# Nanobody variants against a Cupin 2 barrel protein

The target is the Cupin 2 conserved barrel domain-containing protein from Mycobacteriales.

Target sequence: MSRLIELWTGDDGQSHYAEREFDIPIQDALRVHATVTPAGGTYEWHTAPHRQYVITLTGTLRFTTRAGDKFVVTPGDVLLAHDTIGGGHRWELIDDQPWTRIYVELPQ

Starting nanobody, numbered sequentially along the chain: QLQLVESGGGLVQAGGSLRLSCTASGSGGDAGWFRQGPGKEREFVAYILGKDGKQWYADSVKGRFTISRDNAKNTLYLQMNSLKSEDTAVYYCAAESAADDDKEVWGKGTRVTVSS

This is the structural model for those sequences.
């Protein structure tokens, strides 16, 4: 069963996350692309480049917000990322699989 | 250096229960269980954060498996109830190493066989 996780910048300037009802409405998208990060990959503190869905096909990751909150993303999860300003987040692969995912860039 | 040893695997009938243990040689950080079934890639099972105890489960095990931790014993547990033949796998624990930040250390695994 797929999860929808929202990641956004709150009024405090920090990234927050919440699990949401899995509800992805019919909507316009700007670009779609896929990316593969080899096993053991990490990425330092950054903000989402724009509002986007990140659909994980393989890999298990730990995401950490600058404020110290953590959550786990597993295969089949959909992340709606729009923490485009503020403290941002980082991530790391925590299994021995590559992170294969699809990005769907959304209008602001 | 962090080392992890799993135990508690074995043969069990479908519908049965089994508890796996993972003993760490040092203080545990974030940790979890993964498994590899016959002919399959290793997959996520459950994960627990060291500091606040937040937990995540694969959909296939939600409601049947429970991850827990005993920090006094440096031991991670996986309670597996209502076992199915699909749960047959080698189960591995993995934990964040304090010495190598962002690097997970893996145990050797313990075999669980669920017979019908």
């Amino acid at each position: 069963m797929s999860r929808l996780i929202e990641l956004w910048t709150g009024d405090d300037g920090q990234s927050h996350y919440a699990e949401r009802e899995f509800d992805i409405p019919i909507q316009d998208a700007l670009r779609v692309h896929a990316t593969v990060t080899p096993a053991g990959g990490t990425y330092e503190w950054h903000t989402a480049p724009h509002r986007q869905y990140v659909i994980t096909l393989t890999g298990t990751l730990r995401f950490t917000t600058r404020a110290g909150d953590k959550f786990v993303v597993t295969p089949g999860d959909v992340l709606l990322a729009h923490d485009t300003i503020g403290g941002g987040h980082r991530w790391e692969l925590i299994d021995d699989q590559p992170w294969t995912r699809i990005y769907v860039e959304l209008p602001q | 250096q962090l080392q992890l040893v799993e135990s508690g695997g074995g043969l069990v009938q479908a519908g049965g229960s089994l508890r796996l243990s993972c003993t760490a040689s040092g203080s545990g950080g974030d940790a979890g269980w993964f498994r590899q079934g016959p002919g399959k890639e290793r997959e996520f099972v459950a994960y627990i954060l060291g500091k606040d105890g937040k937990q995540w489960y694969a959909d296939s095990v939600k409601g049947r498996f429970t991850i827990s931790r005993d920090n006094a014993k440096n031991t991670l547990y996986l309670q597996m109830n209502s076992l199915k033949s699909e749960d047959t796998a080698v189960y591995y624990c993995a934990a964040e190493s304090a010495a190598d930040d962002d690097k997970e250390v893996w145990g050797k695994g313990t075999r669980v066989t669920v017979s019908s």

Every structure and binding outcome here is computed from models of the complex, and none is measured.

## 1. D30G and Y47A

Binder D30 forms salt bridges with target R62 and K70, while binder Y47 hydrogen-bonds to R62 and rests on target V72 and I94. With D30G and Y47A, the nanobody is predicted to fall far below the starting design, which remains the baseline. No reliable pose emerges, plausibly because charge pairing and hydrophobic contact are stripped away together.

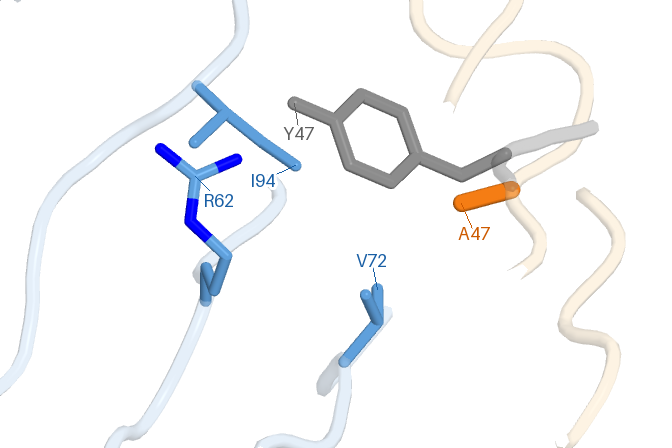
Y47A beside target R62, V72 and I94, with the old side chain gray, the new one orange and target residues blue. These views use one predicted model apiece and draw its polar contacts as dashes; the text goes by what most predictions agree on, which may be fewer bonds.

## 2. L49E, W56Y, A99P and E104D

Binder L49 lies against target K70, W56 covers target F71 and V72, and A99 has no stable partner. Binder E104 pairs with target R62 and touches I94. These four substitutions are likely a major setback. The model cannot place the variant with confidence, so we cannot tell which is responsible.

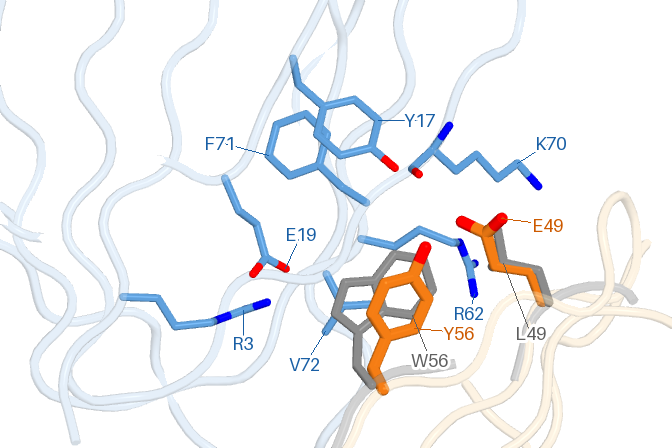
W56Y and L49E, overlaid on the baseline pose, near target K70, F71 and V72.

## 3. Y47R, L49W, D102R and E104M

Alongside Y47, L49 and E104, this variant changes binder D102, which pairs with target R90 but sits near the target's acidic E44 and E92. Applied to the baseline, the set strongly disfavors predicted binding. The pose is uncertain, though an arginine at 47 could be repelled by target R62.

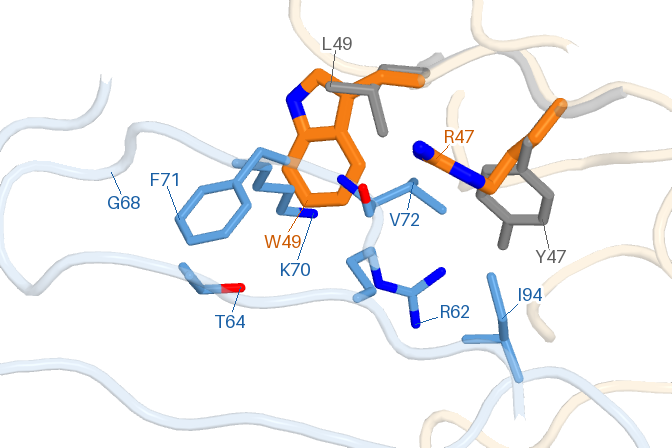
Y47R and L49W, overlaid on the baseline pose, near target R62, K70, V72 and I94.

## 4. A99P and E104Q

Binder A99 makes no lasting contact, whereas E104 engages target R62 and I94. The binder carrying A99P and E104Q is predicted to far outperform the baseline, and takes its place.

Q104 gives up the salt bridge and hydrogen-bonds to the backbone of target I94, while P99 still has no steady partner. Binder E41 and R42 gain contacts with the target loop at D96 and Q97, and binder W106 leaves target D95. An amide can donate a hydrogen bond where a carboxylate cannot, which may explain the gain, although proline could also help by stiffening the binder's loop.

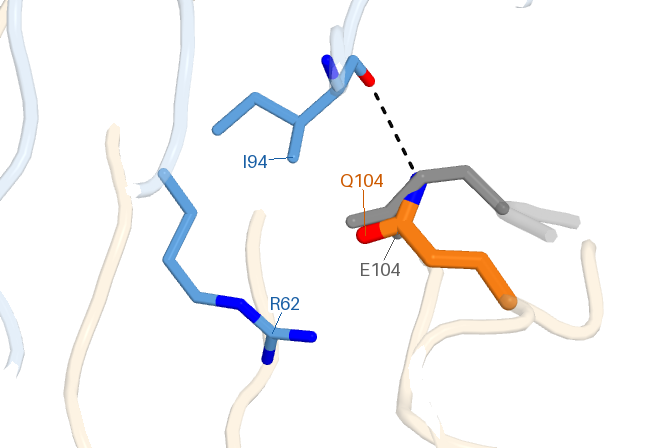
E104Q beside target R62 and I94.

## 5. Y47F, W56L, D101N and D102E

In this baseline, binder Y47 and W56 together cover target R62, F71, V72 and I94. Binder D101 grazes R62, and D102 lies by target E44 and E92. The combination is likely a large step backward. It yields no dependable pose, and I suspect the smaller side chain at 56, though nothing isolates it.

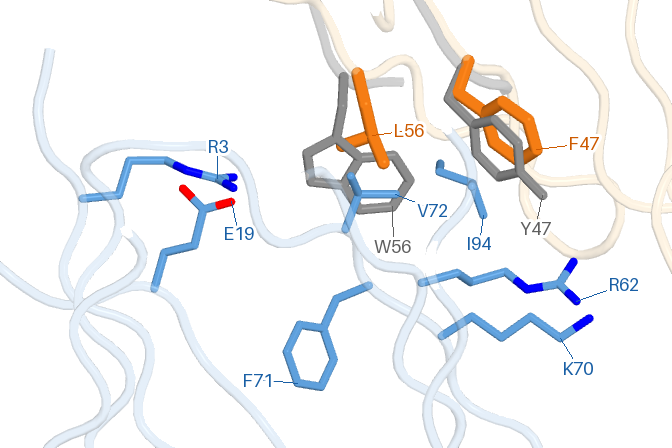
W56L and Y47F, overlaid on the baseline pose, near target R62, F71, V72 and I94.

## 6. L49Y, W56F, D101S and D102E

Binder L49 and W56 line the target strand from K70 to V72, while D101 and D102 lie near target R62 and E92, respectively. Together, these substitutions heavily disfavor modelled binding. The complex is too uncertain to interpret, but keeping a ring at 56 is not enough in this combination.

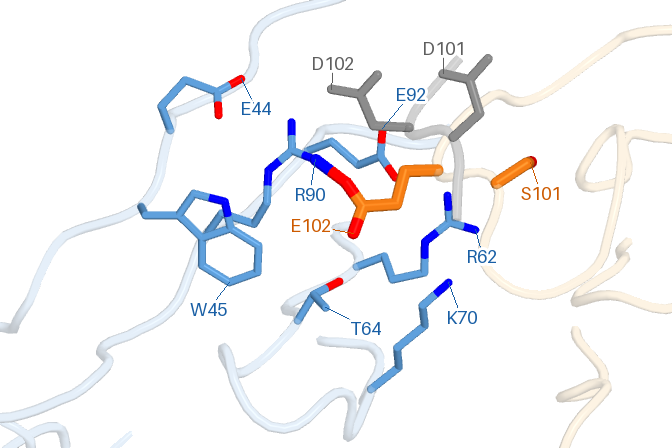
D102E and D101S near target E44, R62, R90 and E92.

## 7. D30E and D100E

Binder D30 bridges target R62 and K70, and D100 only brushes target R90. With both lengthened to glutamate, the binder is expected to fall far short of the baseline. No convincing pose remains even though the charges are preserved, which suggests that reach matters, probably at the more engaged position 30.

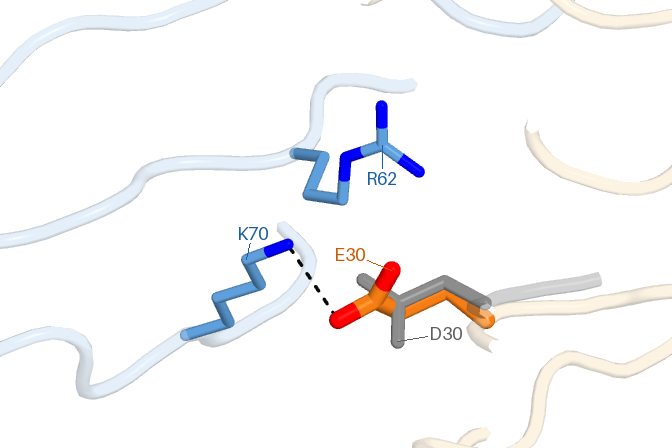
D30E beside target R62 and K70.

## 8. Y47L and L49D

Binder Y47 sits against target R62, V72 and I94, and L49 against target K70. Y47L with L49D is likely a severe setback. Aspartate might in principle pair with that lysine, but no trustworthy pose supports this, and the lost nonpolar surface may cost more.

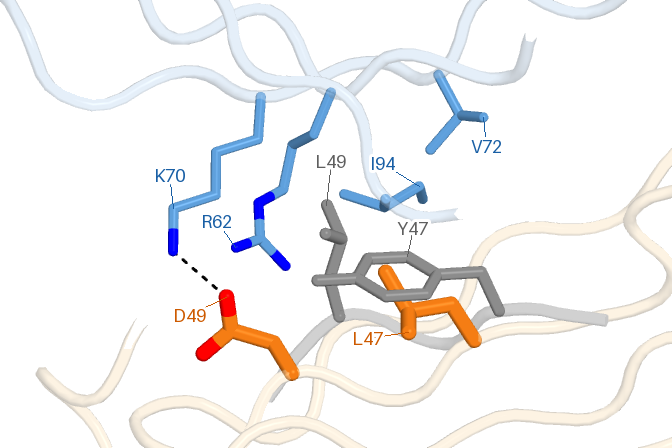
Y47L and L49D near target R62, K70, V72 and I94.

## 9. D30K and Y47P

Binder D30 and Y47 both hold target R62, through a salt bridge and a hydrogen bond. Introducing D30K and Y47P sharply disfavors computed binding. The binder finds no clear position. Lysine would face the target's positive R62 and K70, and proline could distort the binder's strand, so either might be responsible.

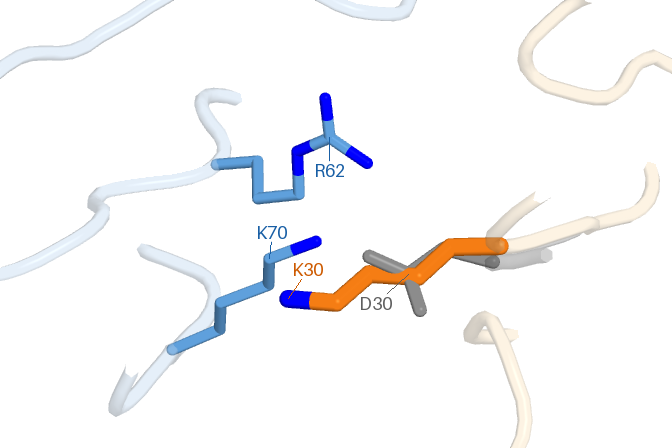
D30K, overlaid on the baseline pose, beside target R62 and K70.

## 10. Y47W and W56A

Binder Y47 and W56 both touch target V72, and this variant enlarges one ring while removing the other. It is predicted to underperform the baseline by a wide margin. Without a credible pose, I can only infer that extra bulk at 47 does not replace bulk at 56.

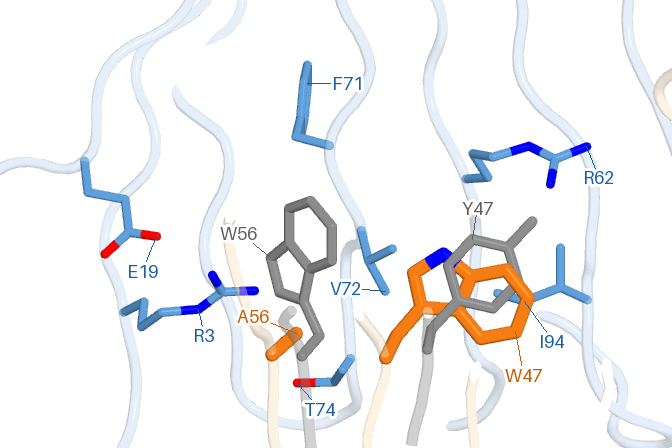
Y47W and W56A near target R62, F71, V72 and I94.

## 11. D30W and D102F

Binder D30 pairs with target R62 and K70, while D102 lies near target E44 and E92. Making both aromatic is likely a substantial loss. The placement is unresolved, but losing the D30 salt bridges may outweigh any relief of repulsion at 102.

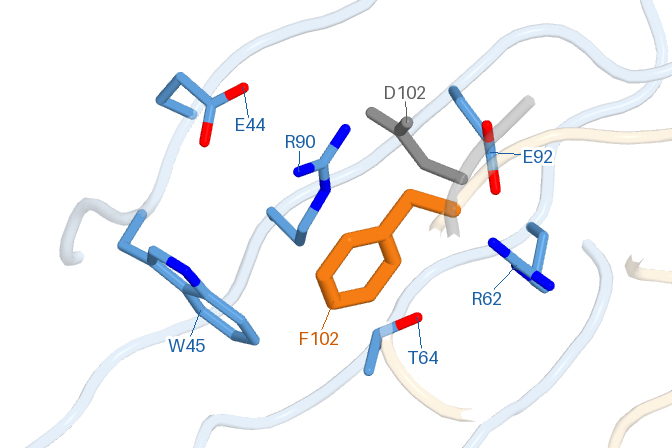
D102F near target E44, W45, R90 and E92.

## 12. W56Y and E96L

Binder W56 covers target F71 and V72, and binder E96 forms salt bridges with target R62 and K70. Applied together, W56Y and E96L favor predicted binding, and this variant becomes the baseline.

Y56 keeps tryptophan's hydrogen bond to the V72 backbone but trades F71 for target R3. L96 lies against R62, which also gains contacts with binder D30 and D102 while losing its packing with Y47. The acid at 96 may be dispensable because D30 already serves the same basic pair, but neither substitution can be credited alone.

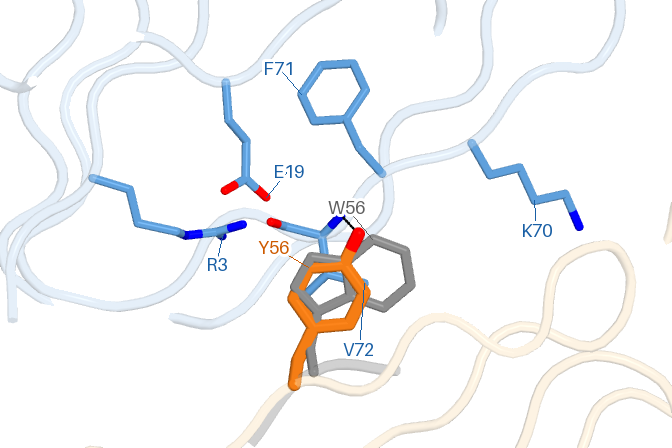
W56Y near target R3, F71 and V72.

## 13. Y47I

Binder Y47 hydrogen-bonds to target R62 and covers V72 and I94. The binder carrying Y47I alone is predicted to trail the baseline badly. It has no well-defined pose, suggesting that a short, branched hydrophobe cannot span this patch as tyrosine does.

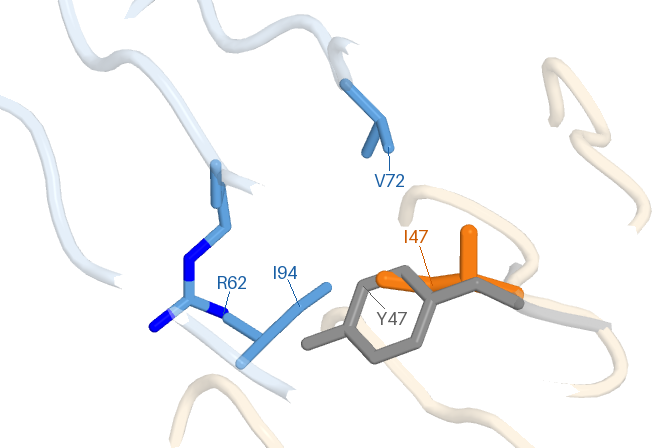
Y47I beside target R62, V72 and I94.

## 14. G29D, G50A, L96D and P99D

Binder G29 and G50 have no regular partners, L96 leans on target R62, and the P99 backbone now hydrogen-bonds to target K70. This set is likely a major setback.

Binder D29 and D96 do form salt bridges, with K70 and R62 respectively, while A50 and D99 make no steady contact. However, the acid at 96 approaches target E92, and backbone hydrogen bonds from binder E41 and D102 disappear. Repulsion, or the loss of glycine flexibility, may outweigh the new pairs.

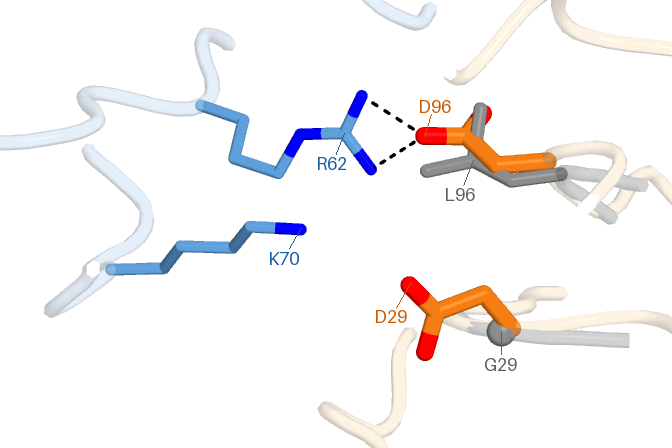
L96D and G29D beside target R62 and K70.

## 15. Y56W, L96N, S97D and P99D

Binder Y56 touches target R3 and V72, L96 touches target R62, and the P99 backbone meets target K70. Binder S97 has no consistent contact. The four substitutions favor modelled binding and are carried forward.

W56 returns to target F71, and N96 hydrogen-bonds to R62, while D97 and D99 find no lasting partner. R62 also gains a salt bridge with binder D101, and binder Y47 now lies against it without a hydrogen bond. A neutral amide at 96 plausibly satisfies the arginine without repelling target E92, though the restored tryptophan may contribute as much.

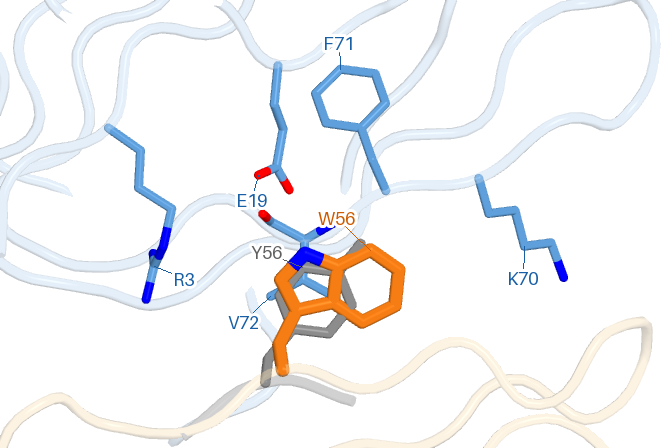
Y56W near target R3, F71 and V72.

## 16. D102R

In this baseline, binder D102 forms a salt bridge with target R90. Reversing its charge with D102R is likely an improvement, and gives the new baseline.

R102 pairs with target E44 and lies along both E44 and R90. The new salt bridge and longer packing surface appear to outweigh the nearby positive charge. The same substitution was in variant 3, where the other changes or the different background presumably masked its value.

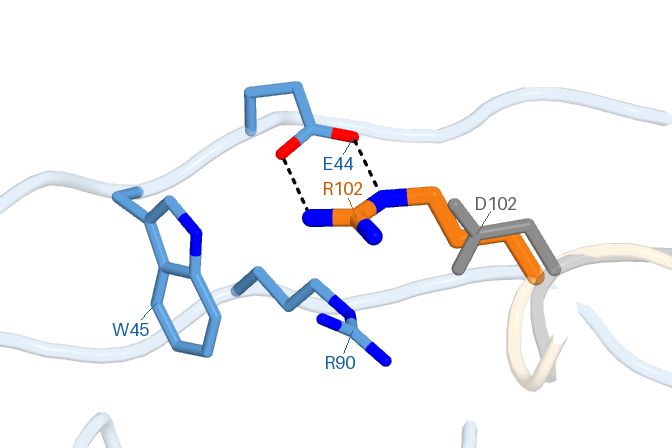
D102R beside target E44, W45 and R90.

## 17. W56Q

Binder W56 covers target F71 and V72 and hydrogen-bonds to the V72 backbone. On its own, W56Q strongly disfavors predicted binding.

Glutamine keeps all of these contacts, so they do not explain the drop. It may bury less surface than the indole and let the binder shift. Consistent with that, binder F44 and L49 move onto target V72, and binder E41 loses target D96 and Q97.

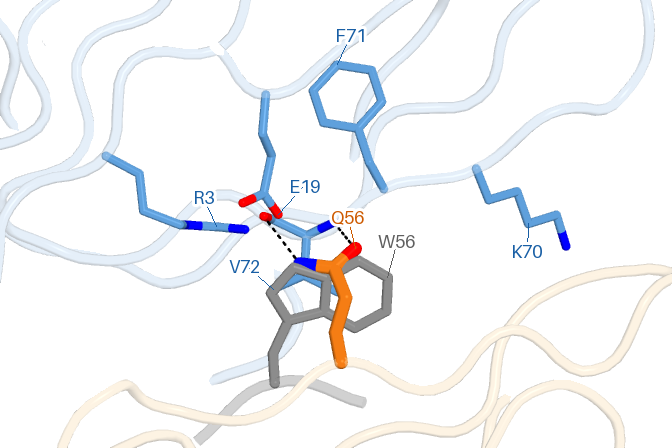
W56Q near target K70, F71 and V72.

## 18. D30W and Q104F

Binder D30 pairs with target R62 and K70, and Q104 bonds to the backbone of target I94. With D30W and Q104F, the binder is expected to perform far below the baseline. No secure pose results, perhaps because these bulky rings cannot reproduce the polar contacts.

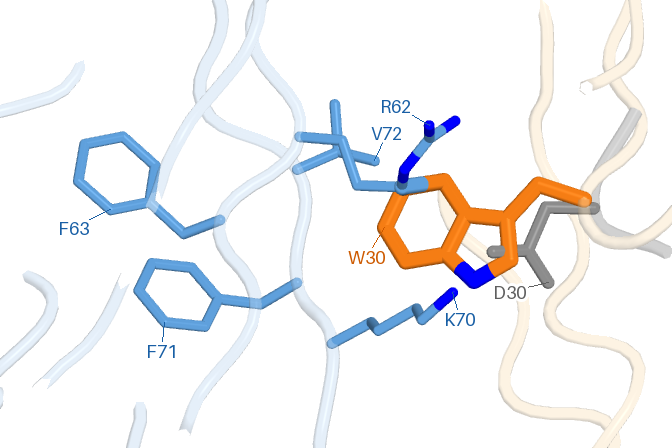
D30W near target R62, F63 and K70.

## 19. Y47R, W56A, D101N and R102Y

Binder Y47 and W56 flank target V72, D101 pairs with target R62, K70 and R90, and R102 pairs with target E44. Replacing all four is likely a large setback. The model settles on no reliable arrangement, plausibly because aromatic packing and salt bridges are removed at once.

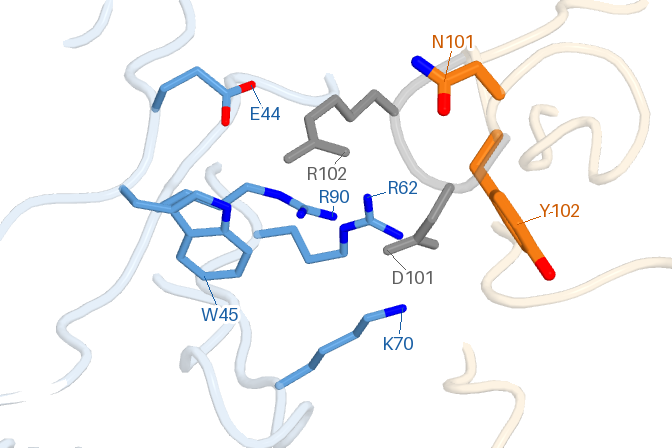
R102Y and D101N, overlaid on the baseline pose, near target E44, R62, K70 and R90.

## What the predictions favor

The best design is variant 16, predicted to bind far better than the start. It accumulates variants 4, 12, 15 and 16, for a net change of E96N, S97D, A99D, D102R and E104Q.

Final sequence: QLQLVESGGGLVQAGGSLRLSCTASGSGGDAGWFRQGPGKEREFVAYILGKDGKQWYADSVKGRFTISRDNAKNTLYLQMNSLKSEDTAVYYCAANDADDDRKQVWGKGTRVTVSS

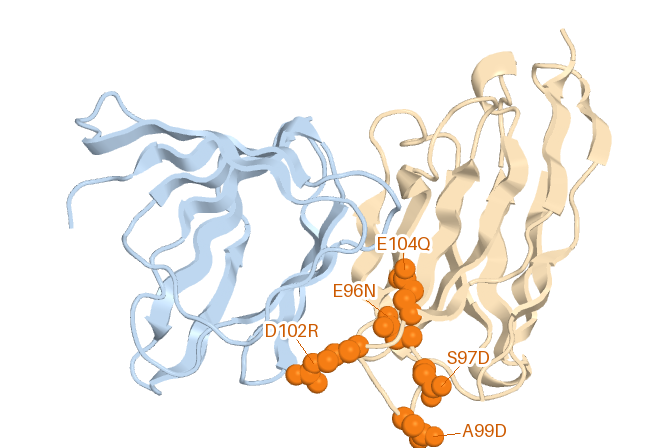
The final complex, with the target pale blue, the binder pale orange and side chains that differ from the start as orange spheres.

The predictions favor aromatic side chains over the target's F71, V72 and I94, with tyrosine at binder 47 and tryptophan at 56. Single substitutions support both, although tyrosine at 56 also appears in an improved variant. Binder F34, E41, R42 and F44 hold the target's I94 to Q97 loop, but are never varied.

Against the target's basic R62, K70 and R90, the preferred design places aspartates at binder 30 and 101 and leucine at 49, though these positions change only in combination. More acid is not always better. The models prefer arginine at 102 to reach target E44 and, on less direct evidence, a neutral residue at 96 and glutamine at 104.

The predictions argue against removing either aromatic ring, replacing binder D30, or crowding acidic side chains against target E44 and E92.